# Editing an antibody against a phage integrase domain

Our starting design was an antibody Fv, modelled against a face formed by the helices and N-terminal loop of its target, a phage integrase N-terminal SAM-like domain-containing protein from Marinilabiliaceae.

Target: MRKKTSLTIVERAMVLVPEFKSRAVKLEHQVVLRGQSASTLNNYIRRIALFVIHFEKLPEQVSEDEINEYLVALARDPKAPSRSSFKHMVYGLRYYYRLLGMNKKAIALPSLKQDTKLPIVLNQQELKMLFAV

Starting design: VH: DVKLVESGGGLVKLGGSLKLSCAASGFTFSDYDMSWVRQTPEKRLELVATIFDPDGLKYHPDTMKGRFTISRDNAKNTLYLQMSSLKSEDTALYYCARHQEDPDRAPLYWGQGTTLTVSS VL: DVVMTQTPLSLPVSLGDPASISCRSSQSVNGIIFRTYLHWYLQKPGQSPKLLIYKISNRASGVPDKFSGSGSGTDFTLKISRVEAEDQGVYFCSQRHDYDTTFGGGTKLEIK

Numbering is sequential along each chain, and binder residues are labelled VH or VL. Everything we will see, structures and outcomes alike, came from a prediction model and may differ from real binding.

VH lay along the target's N-terminal loop and reached over to its Arg12, Val15 and Leu16. VL covered the helices, setting Ile32, Ile33, Phe34 and Tyr99 against a largely hydrophobic surface. Each trial edited the best design so far, which we will call the baseline.

## Trial 1: VH Asp102Glu

We begin in CDR-H3, where VH Asp102 had no lasting contact with the target. With Asp102Glu applied, predicted binding was about the same. The longer side chain only grazed target Thr5 and Ser6, presumably too lightly to matter. The baseline kept its aspartate.

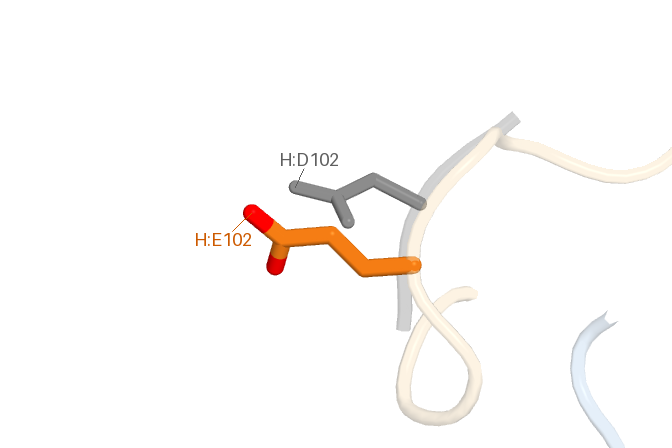
VH Asp102Glu, with no target residue near enough to draw; close-ups show the old side chain in gray, the new in orange and target residues in blue. Each close-up shows one of several predicted models, with close polar atoms joined by dashes; only those that persist from model to model count as bonds in the text.

## Trial 2: VH Gln100Ser/Glu101Asp and VL Asp98Leu

VH Gln100 made no stable contact, and VH Glu101 rested on target Lys4. VL Asp98 formed a salt bridge with target Lys21 but sat near the like charge of target Glu11. Swapping in these edits gave a stronger predicted binder, which became the baseline.

VL Leu98 lay against target Glu11, Met14 and Lys21, while VH Ser100 and Asp101 brushed target Lys3. VH Pro103 gained contact with target Ser6, and VH Arg105 let go of target Ser6 and Glu11. Leucine plausibly replaced repulsion with nonpolar packing, though we cannot credit any one edit.

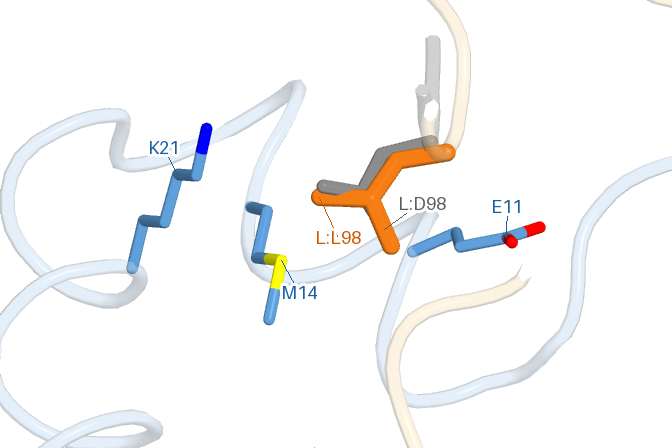
VL Asp98Leu beside target Glu11, Met14 and Lys21.

## Trial 3: VL Arg35Trp

In the baseline, VL Arg35 hydrogen-bonded to the backbone of target Ser6, leaned on Thr8 and formed a salt bridge with Glu11. The predicted effect of Arg35Trp on affinity was detrimental, and the edit was dropped.

Tryptophan found no lasting partner, and VH Pro54 and Pro103 lost their contacts, although VH Arg105 paired with target Glu11 again. This polar spot probably suits a long, positive hydrogen-bond donor better than a neutral ring.

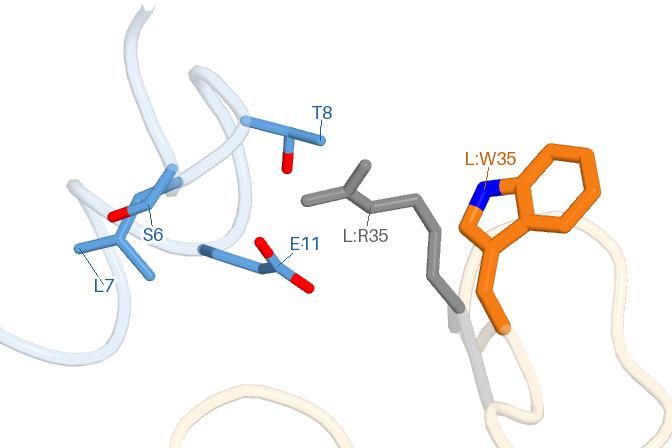
VL Arg35Trp with target Ser6, Leu7, Thr8 and Glu11.

## Trial 4: VH Pro54Tyr/His99Arg and VL Tyr99Met

VH Pro54 sat against target Thr5, VH His99 had no regular partner, and VL Tyr99 covered target Met14 and Val15. Once these edits were introduced, the Fv became a far weaker predicted binder, so the baseline stood. The model could not place it reliably, leaving no contacts to tell us which edit was responsible.

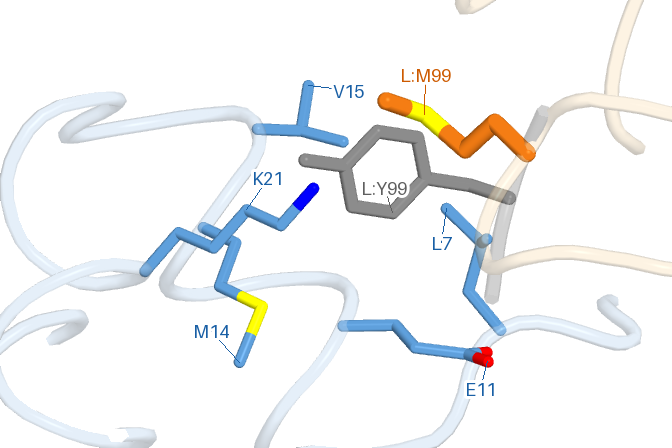
VL Tyr99Met with target Leu7, Glu11, Met14, Val15 and Lys21.

## Trial 5: VH Phe52Leu

VH Phe52, in CDR-H2, rested against target Leu7. Following Phe52Leu, predicted affinity fell sharply, and we kept the baseline. No trustworthy binding arrangement emerged. Since leucine is also hydrophobic, we can infer that the ring's size or flat shape mattered, either against the target or in supporting its own loop.

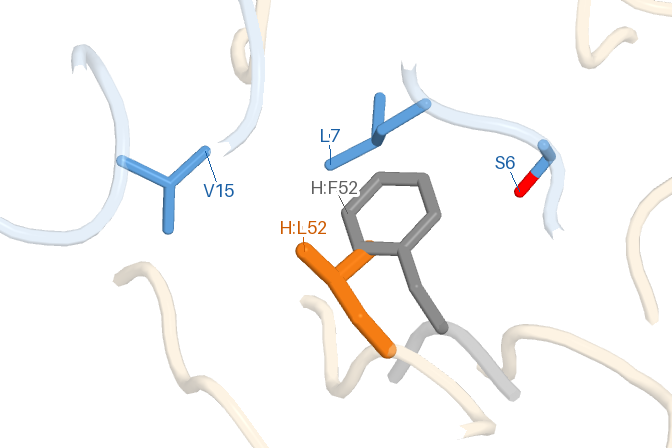
VH Phe52Leu near target Ser6, Leu7 and Val15.

## Trial 6: VH Asp33Asn and VL Arg96Tyr/Leu98Phe

VH Asp33 paired with target Lys3 and hydrogen-bonded to Ser6. VL Arg96 skimmed target Ser6 and Leu7, while VL Leu98 met target Glu11, Met14 and Lys21. With these edits applied, predicted binding was reduced, and none was kept.

VH Asn33 bonded to the backbone of target Thr5 instead. VL Tyr96 grazed target Glu11, and VL Phe98 retained only target Met14 and Lys21. Losing the salt bridge may have contributed, but these changes were not separated.

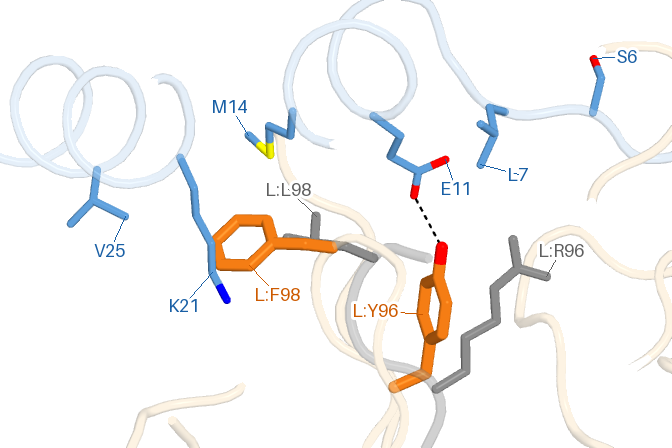
VL Arg96Tyr/Leu98Phe with target Ser6, Leu7, Glu11, Met14 and Lys21.

## Trial 7: VH Pro54Glu

Here VH Pro54, the neighbor of target Thr5, was changed alone. Swapping in glutamate left a weaker predicted binder, and proline stayed. Glutamate made only glancing contact with target Arg2, Thr5 and Leu7, forming no salt bridge despite the basic surroundings. Proline restricts the backbone, so it may have helped shape CDR-H2.

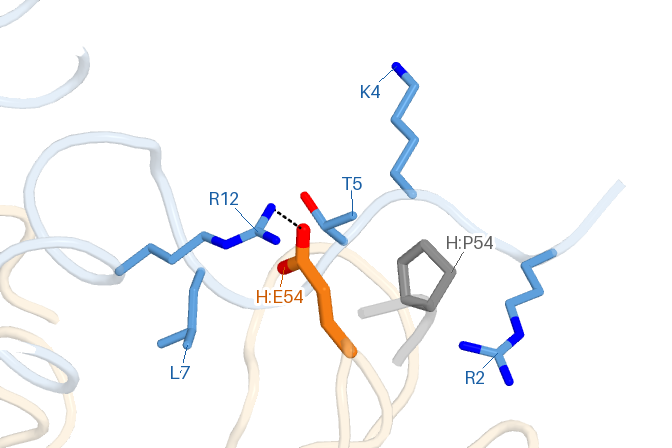
VH Pro54Glu among target Arg2, Lys4, Thr5, Leu7 and Arg12.

## Trial 8: VH Tyr32Asp/Pro54Glu and VL Leu98Phe

VH Tyr32 lightly touched target Met1 and Lys3, VH Pro54 met target Thr5, and VL Leu98 lay across target Glu11, Met14 and Lys21. The combined effect on predicted affinity was strongly detrimental, and the baseline remained.

The complex was too uncertain to interpret. Pro54Glu alone had cost less, suggesting that the other edits, or their combination with it, added to the loss.

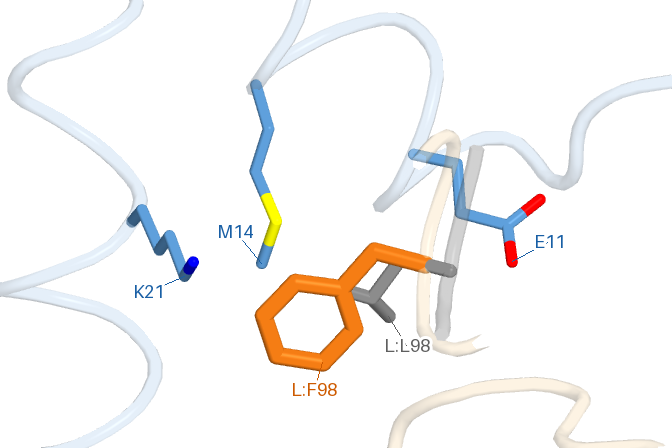
VL Leu98Phe next to target Glu11, Met14 and Lys21.

## Trial 9: VH Asp33Pro/Pro54Gly and VL Ile33Val

VH Asp33 held target Lys3 and Ser6, VH Pro54 touched target Thr5, and VL Ile33 nestled against target Leu41 and Ile45. Once edited, the Fv was predicted to bind more weakly, so we carried nothing forward.

VL Val33 kept the same partners. VH Pro33 lay against target Ser6 without the former polar bonds, and VH Gly54 made no lasting contact. New hydrogen bonds from VH Asp53 and Arg105 to target Ser6 apparently did not compensate.

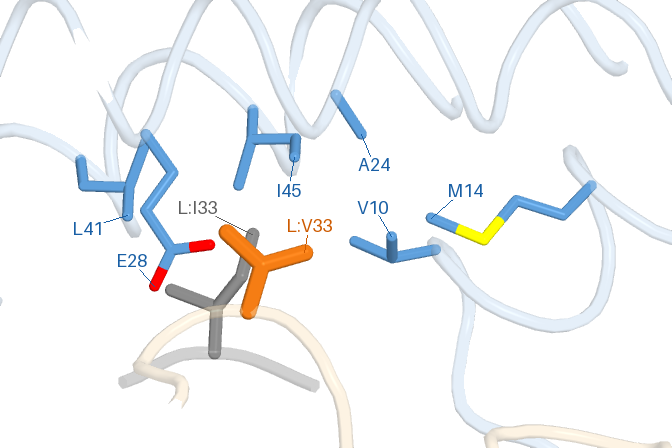
VL Ile33Val with target Ala24, Glu28, Leu41 and Ile45.

## Trial 10: VH Pro54Glu/Pro103Asn and VL Ile32Tyr

VH Pro54 and Pro103 rested on target Thr5 and Ser6, respectively. VL Ile32 touched target Glu28, Ala38 and Leu41, with a backbone hydrogen bond to Glu28. Following these edits, predicted affinity decreased, and the baseline held.

VL Tyr32 preserved that bond and covered target Val32, Ala38 and Leu41. VH Glu54 grazed target Lys3, and VH Asn103 came away. Because Pro54Glu was unfavorable alone, we cannot judge the tyrosine from this.

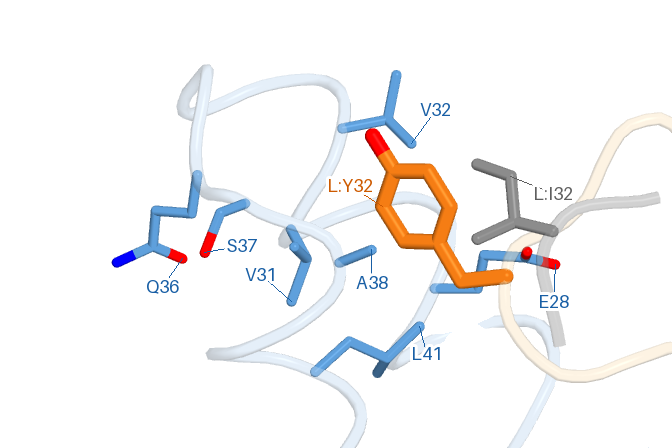
VL Ile32Tyr with target Glu28, Val32, Ala38 and Leu41.

## Trial 11: VH Asp53Ile

VH Asp53 only brushed target Thr5 and Ser6. With Asp53Ile applied, predicted binding was enhanced, and this became the baseline.

Isoleucine settled against target Lys4, while VH Pro54 lost touch with target Thr5. Lysine has a long nonpolar stem, and packing here probably offered more than an aspartate with no firm polar partner.

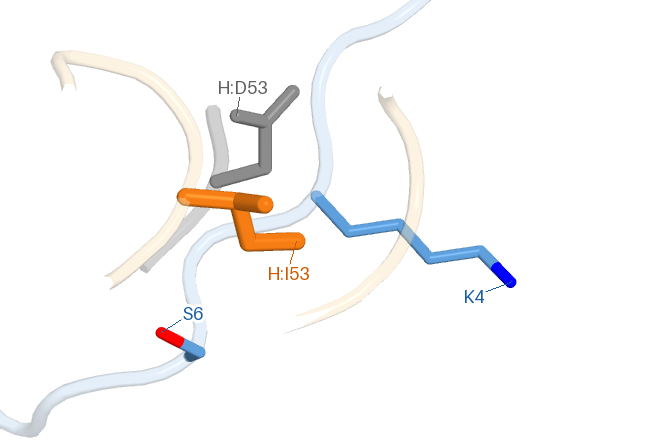
VH Asp53Ile beside target Lys4 and Ser6.

## Trial 12: VH Leu57Asn

VH Leu57 spanned target Arg12, Val15 and Leu16. Swapping in asparagine produced a weaker predicted binder, so leucine stayed. Asparagine reached only target Val15, although VH Pro54 regained target Thr5. A polar amide of similar size was probably a poor match for this greasy patch.

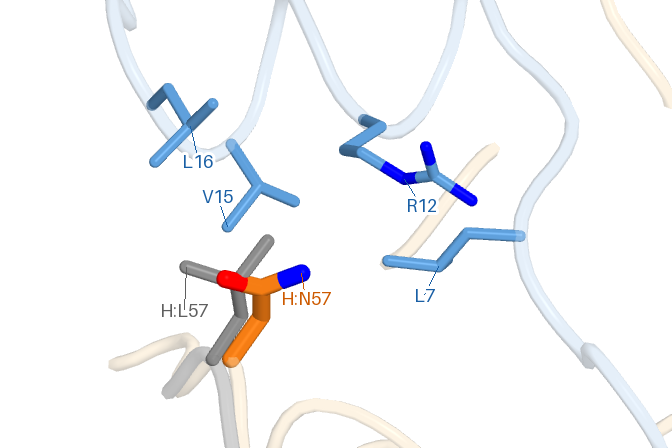
VH Leu57Asn with target Leu7, Arg12, Val15 and Leu16.

## Trial 13: VH Asp55Trp

VH Asp55 formed a salt bridge with target Arg12. The expected effect of Asp55Trp on affinity was unfavorable, and the edit was discarded. Tryptophan lay against target Lys3 and Arg12, but that packing seemingly could not replace the charge pair.

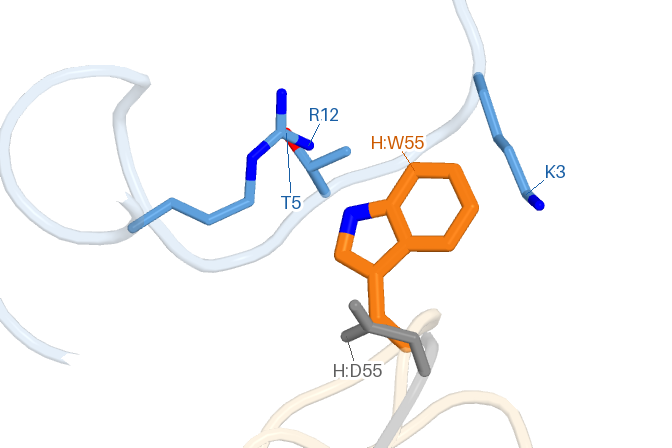
VH Asp55Trp near target Lys3, Thr5 and Arg12.

## Trial 14: VH Asp55Arg and VL Leu98Ile

VH Asp55 was paired with target Arg12, and VL Leu98 touched target Glu11, Met14 and Lys21. Once both edits were introduced, the Fv became a weaker predicted binder, leaving the baseline unchanged.

VL Ile98 kept leucine's partners, and VL His97 gained a hydrogen bond to target Lys21. VH Arg55, however, put a positive charge beside target Arg12. That reversal is the likelier cause, consistent with the previous trial, though it was not tested alone.

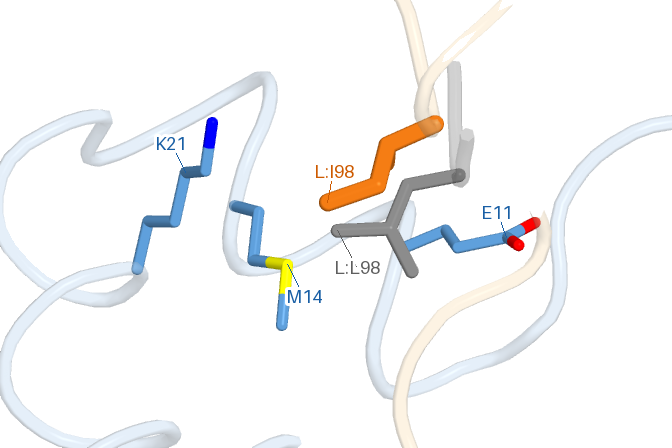
VL Leu98Ile with target Glu11, Met14 and Lys21.

## Trial 15: VH Phe52Tyr/Ile53Val and VL Tyr99Glu

VH Phe52 met target Leu7, VH Ile53 met target Lys4, and VL Tyr99 covered target Met14 and Val15. Following these edits, predicted affinity dropped steeply, and none was retained.

VH Tyr52 still touched target Leu7, while VH Val53 shifted to target Thr5 and made a backbone hydrogen bond with Arg12. VL Glu99 kept target Val15 but lost Met14. A charge on that hydrophobic surface is a plausible cause, though the VH edits could share the blame.

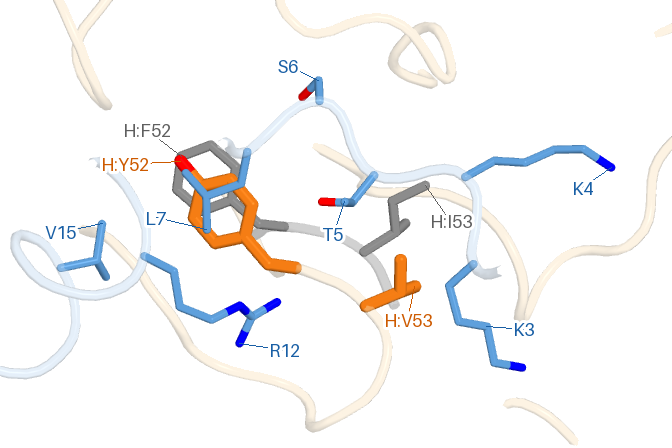
VH Phe52Tyr/Ile53Val with target Lys4, Thr5, Leu7 and Arg12.

## Trial 16: VL Thr36Ser/Ala60Phe

Neither VL Thr36, in CDR-L1, nor VL Ala60, in CDR-L2, had a lasting target contact. With both edits applied, predicted binding improved, giving us a new baseline.

The new side chains also stayed clear of the target, and the only contact gained was between VH Pro54 and target Thr5. The contacts do not really explain this result, and any effect was presumably indirect.

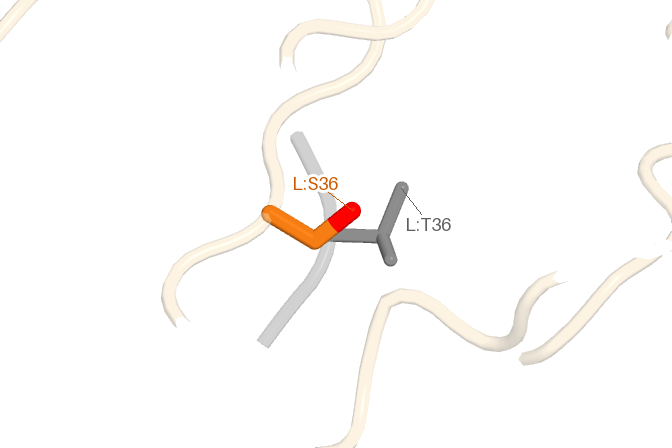
VL Thr36Ser, with no target residue close enough to be drawn.

## Trial 17: VH Pro54Ser/Arg105Ser

VH Pro54 was resting on target Thr5, while VH Arg105 had no stable partner in this baseline. Swapping in the serines gave a weaker predicted binder, and we kept neither.

Neither serine engaged the target, though VL Arg35 gained packing against target Glu11. The result fits a shaping role for proline, but the arginine edit may also have contributed.

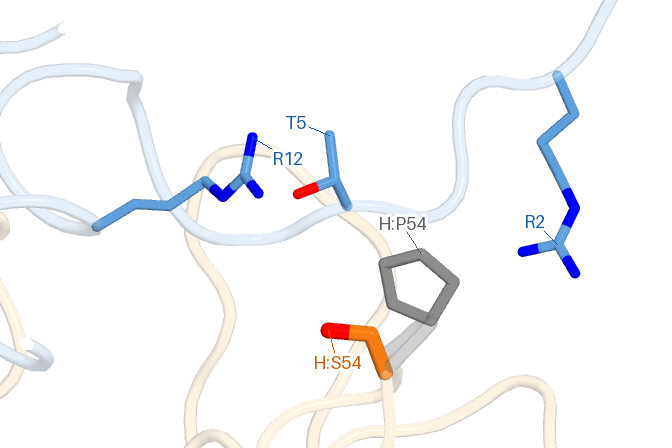
VH Pro54Ser near target Arg2, Thr5 and Arg12.

## What this target wants from a binder

The best design came from trial 16 and carried VH Asp53Ile/Gln100Ser/Glu101Asp and VL Thr36Ser/Ala60Phe/Asp98Leu. It was predicted to bind far better than the start, with moderate confidence in the modelled interface.

Final design: VH: DVKLVESGGGLVKLGGSLKLSCAASGFTFSDYDMSWVRQTPEKRLELVATIFIPDGLKYHPDTMKGRFTISRDNAKNTLYLQMSSLKSEDTALYYCARHSDDPDRAPLYWGQGTTLTVSS VL: DVVMTQTPLSLPVSLGDPASISCRSSQSVNGIIFRSYLHWYLQKPGQSPKLLIYKISNRFSGVPDKFSGSGSGTDFTLKISRVEAEDQGVYFCSQRHLYDTTFGGGTKLEIK

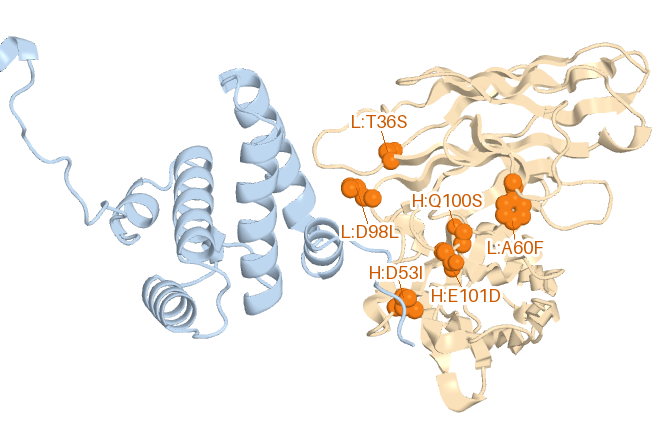
The whole final complex, with the target in pale blue, the binder in pale orange and side chains that differ from the start as orange spheres.

The predictions favor broad nonpolar coverage of the helices. VL Ile32, Ile33 and Phe34 together covered target Met14, Ala24, Val25, Ala38, Leu41 and Ile45, although their individual worth was not isolated. Beside them, the favored arrangement had leucine at VL 98, near target Glu11, Met14 and Lys21, and tyrosine at VL 99, over Met14 and Val15.

In VH, the predictions favor phenylalanine at 52 against target Leu7, isoleucine at 53 and proline at 54 along the N-terminal loop around Thr5, and leucine at 57 over Val15 and Leu16. They also favor well-matched polar anchors: VH Asp55 opposite target Arg12, VL Arg35 reaching target Glu11 and the Ser6 backbone, and, less certainly, VH Asp33 at target Ser6.

Finally, the predictions argue against trading those charged anchors for bulk, placing like charges together, putting polar side chains on the hydrophobic patches, or giving up the ring at VH 52 or the proline at VH 54.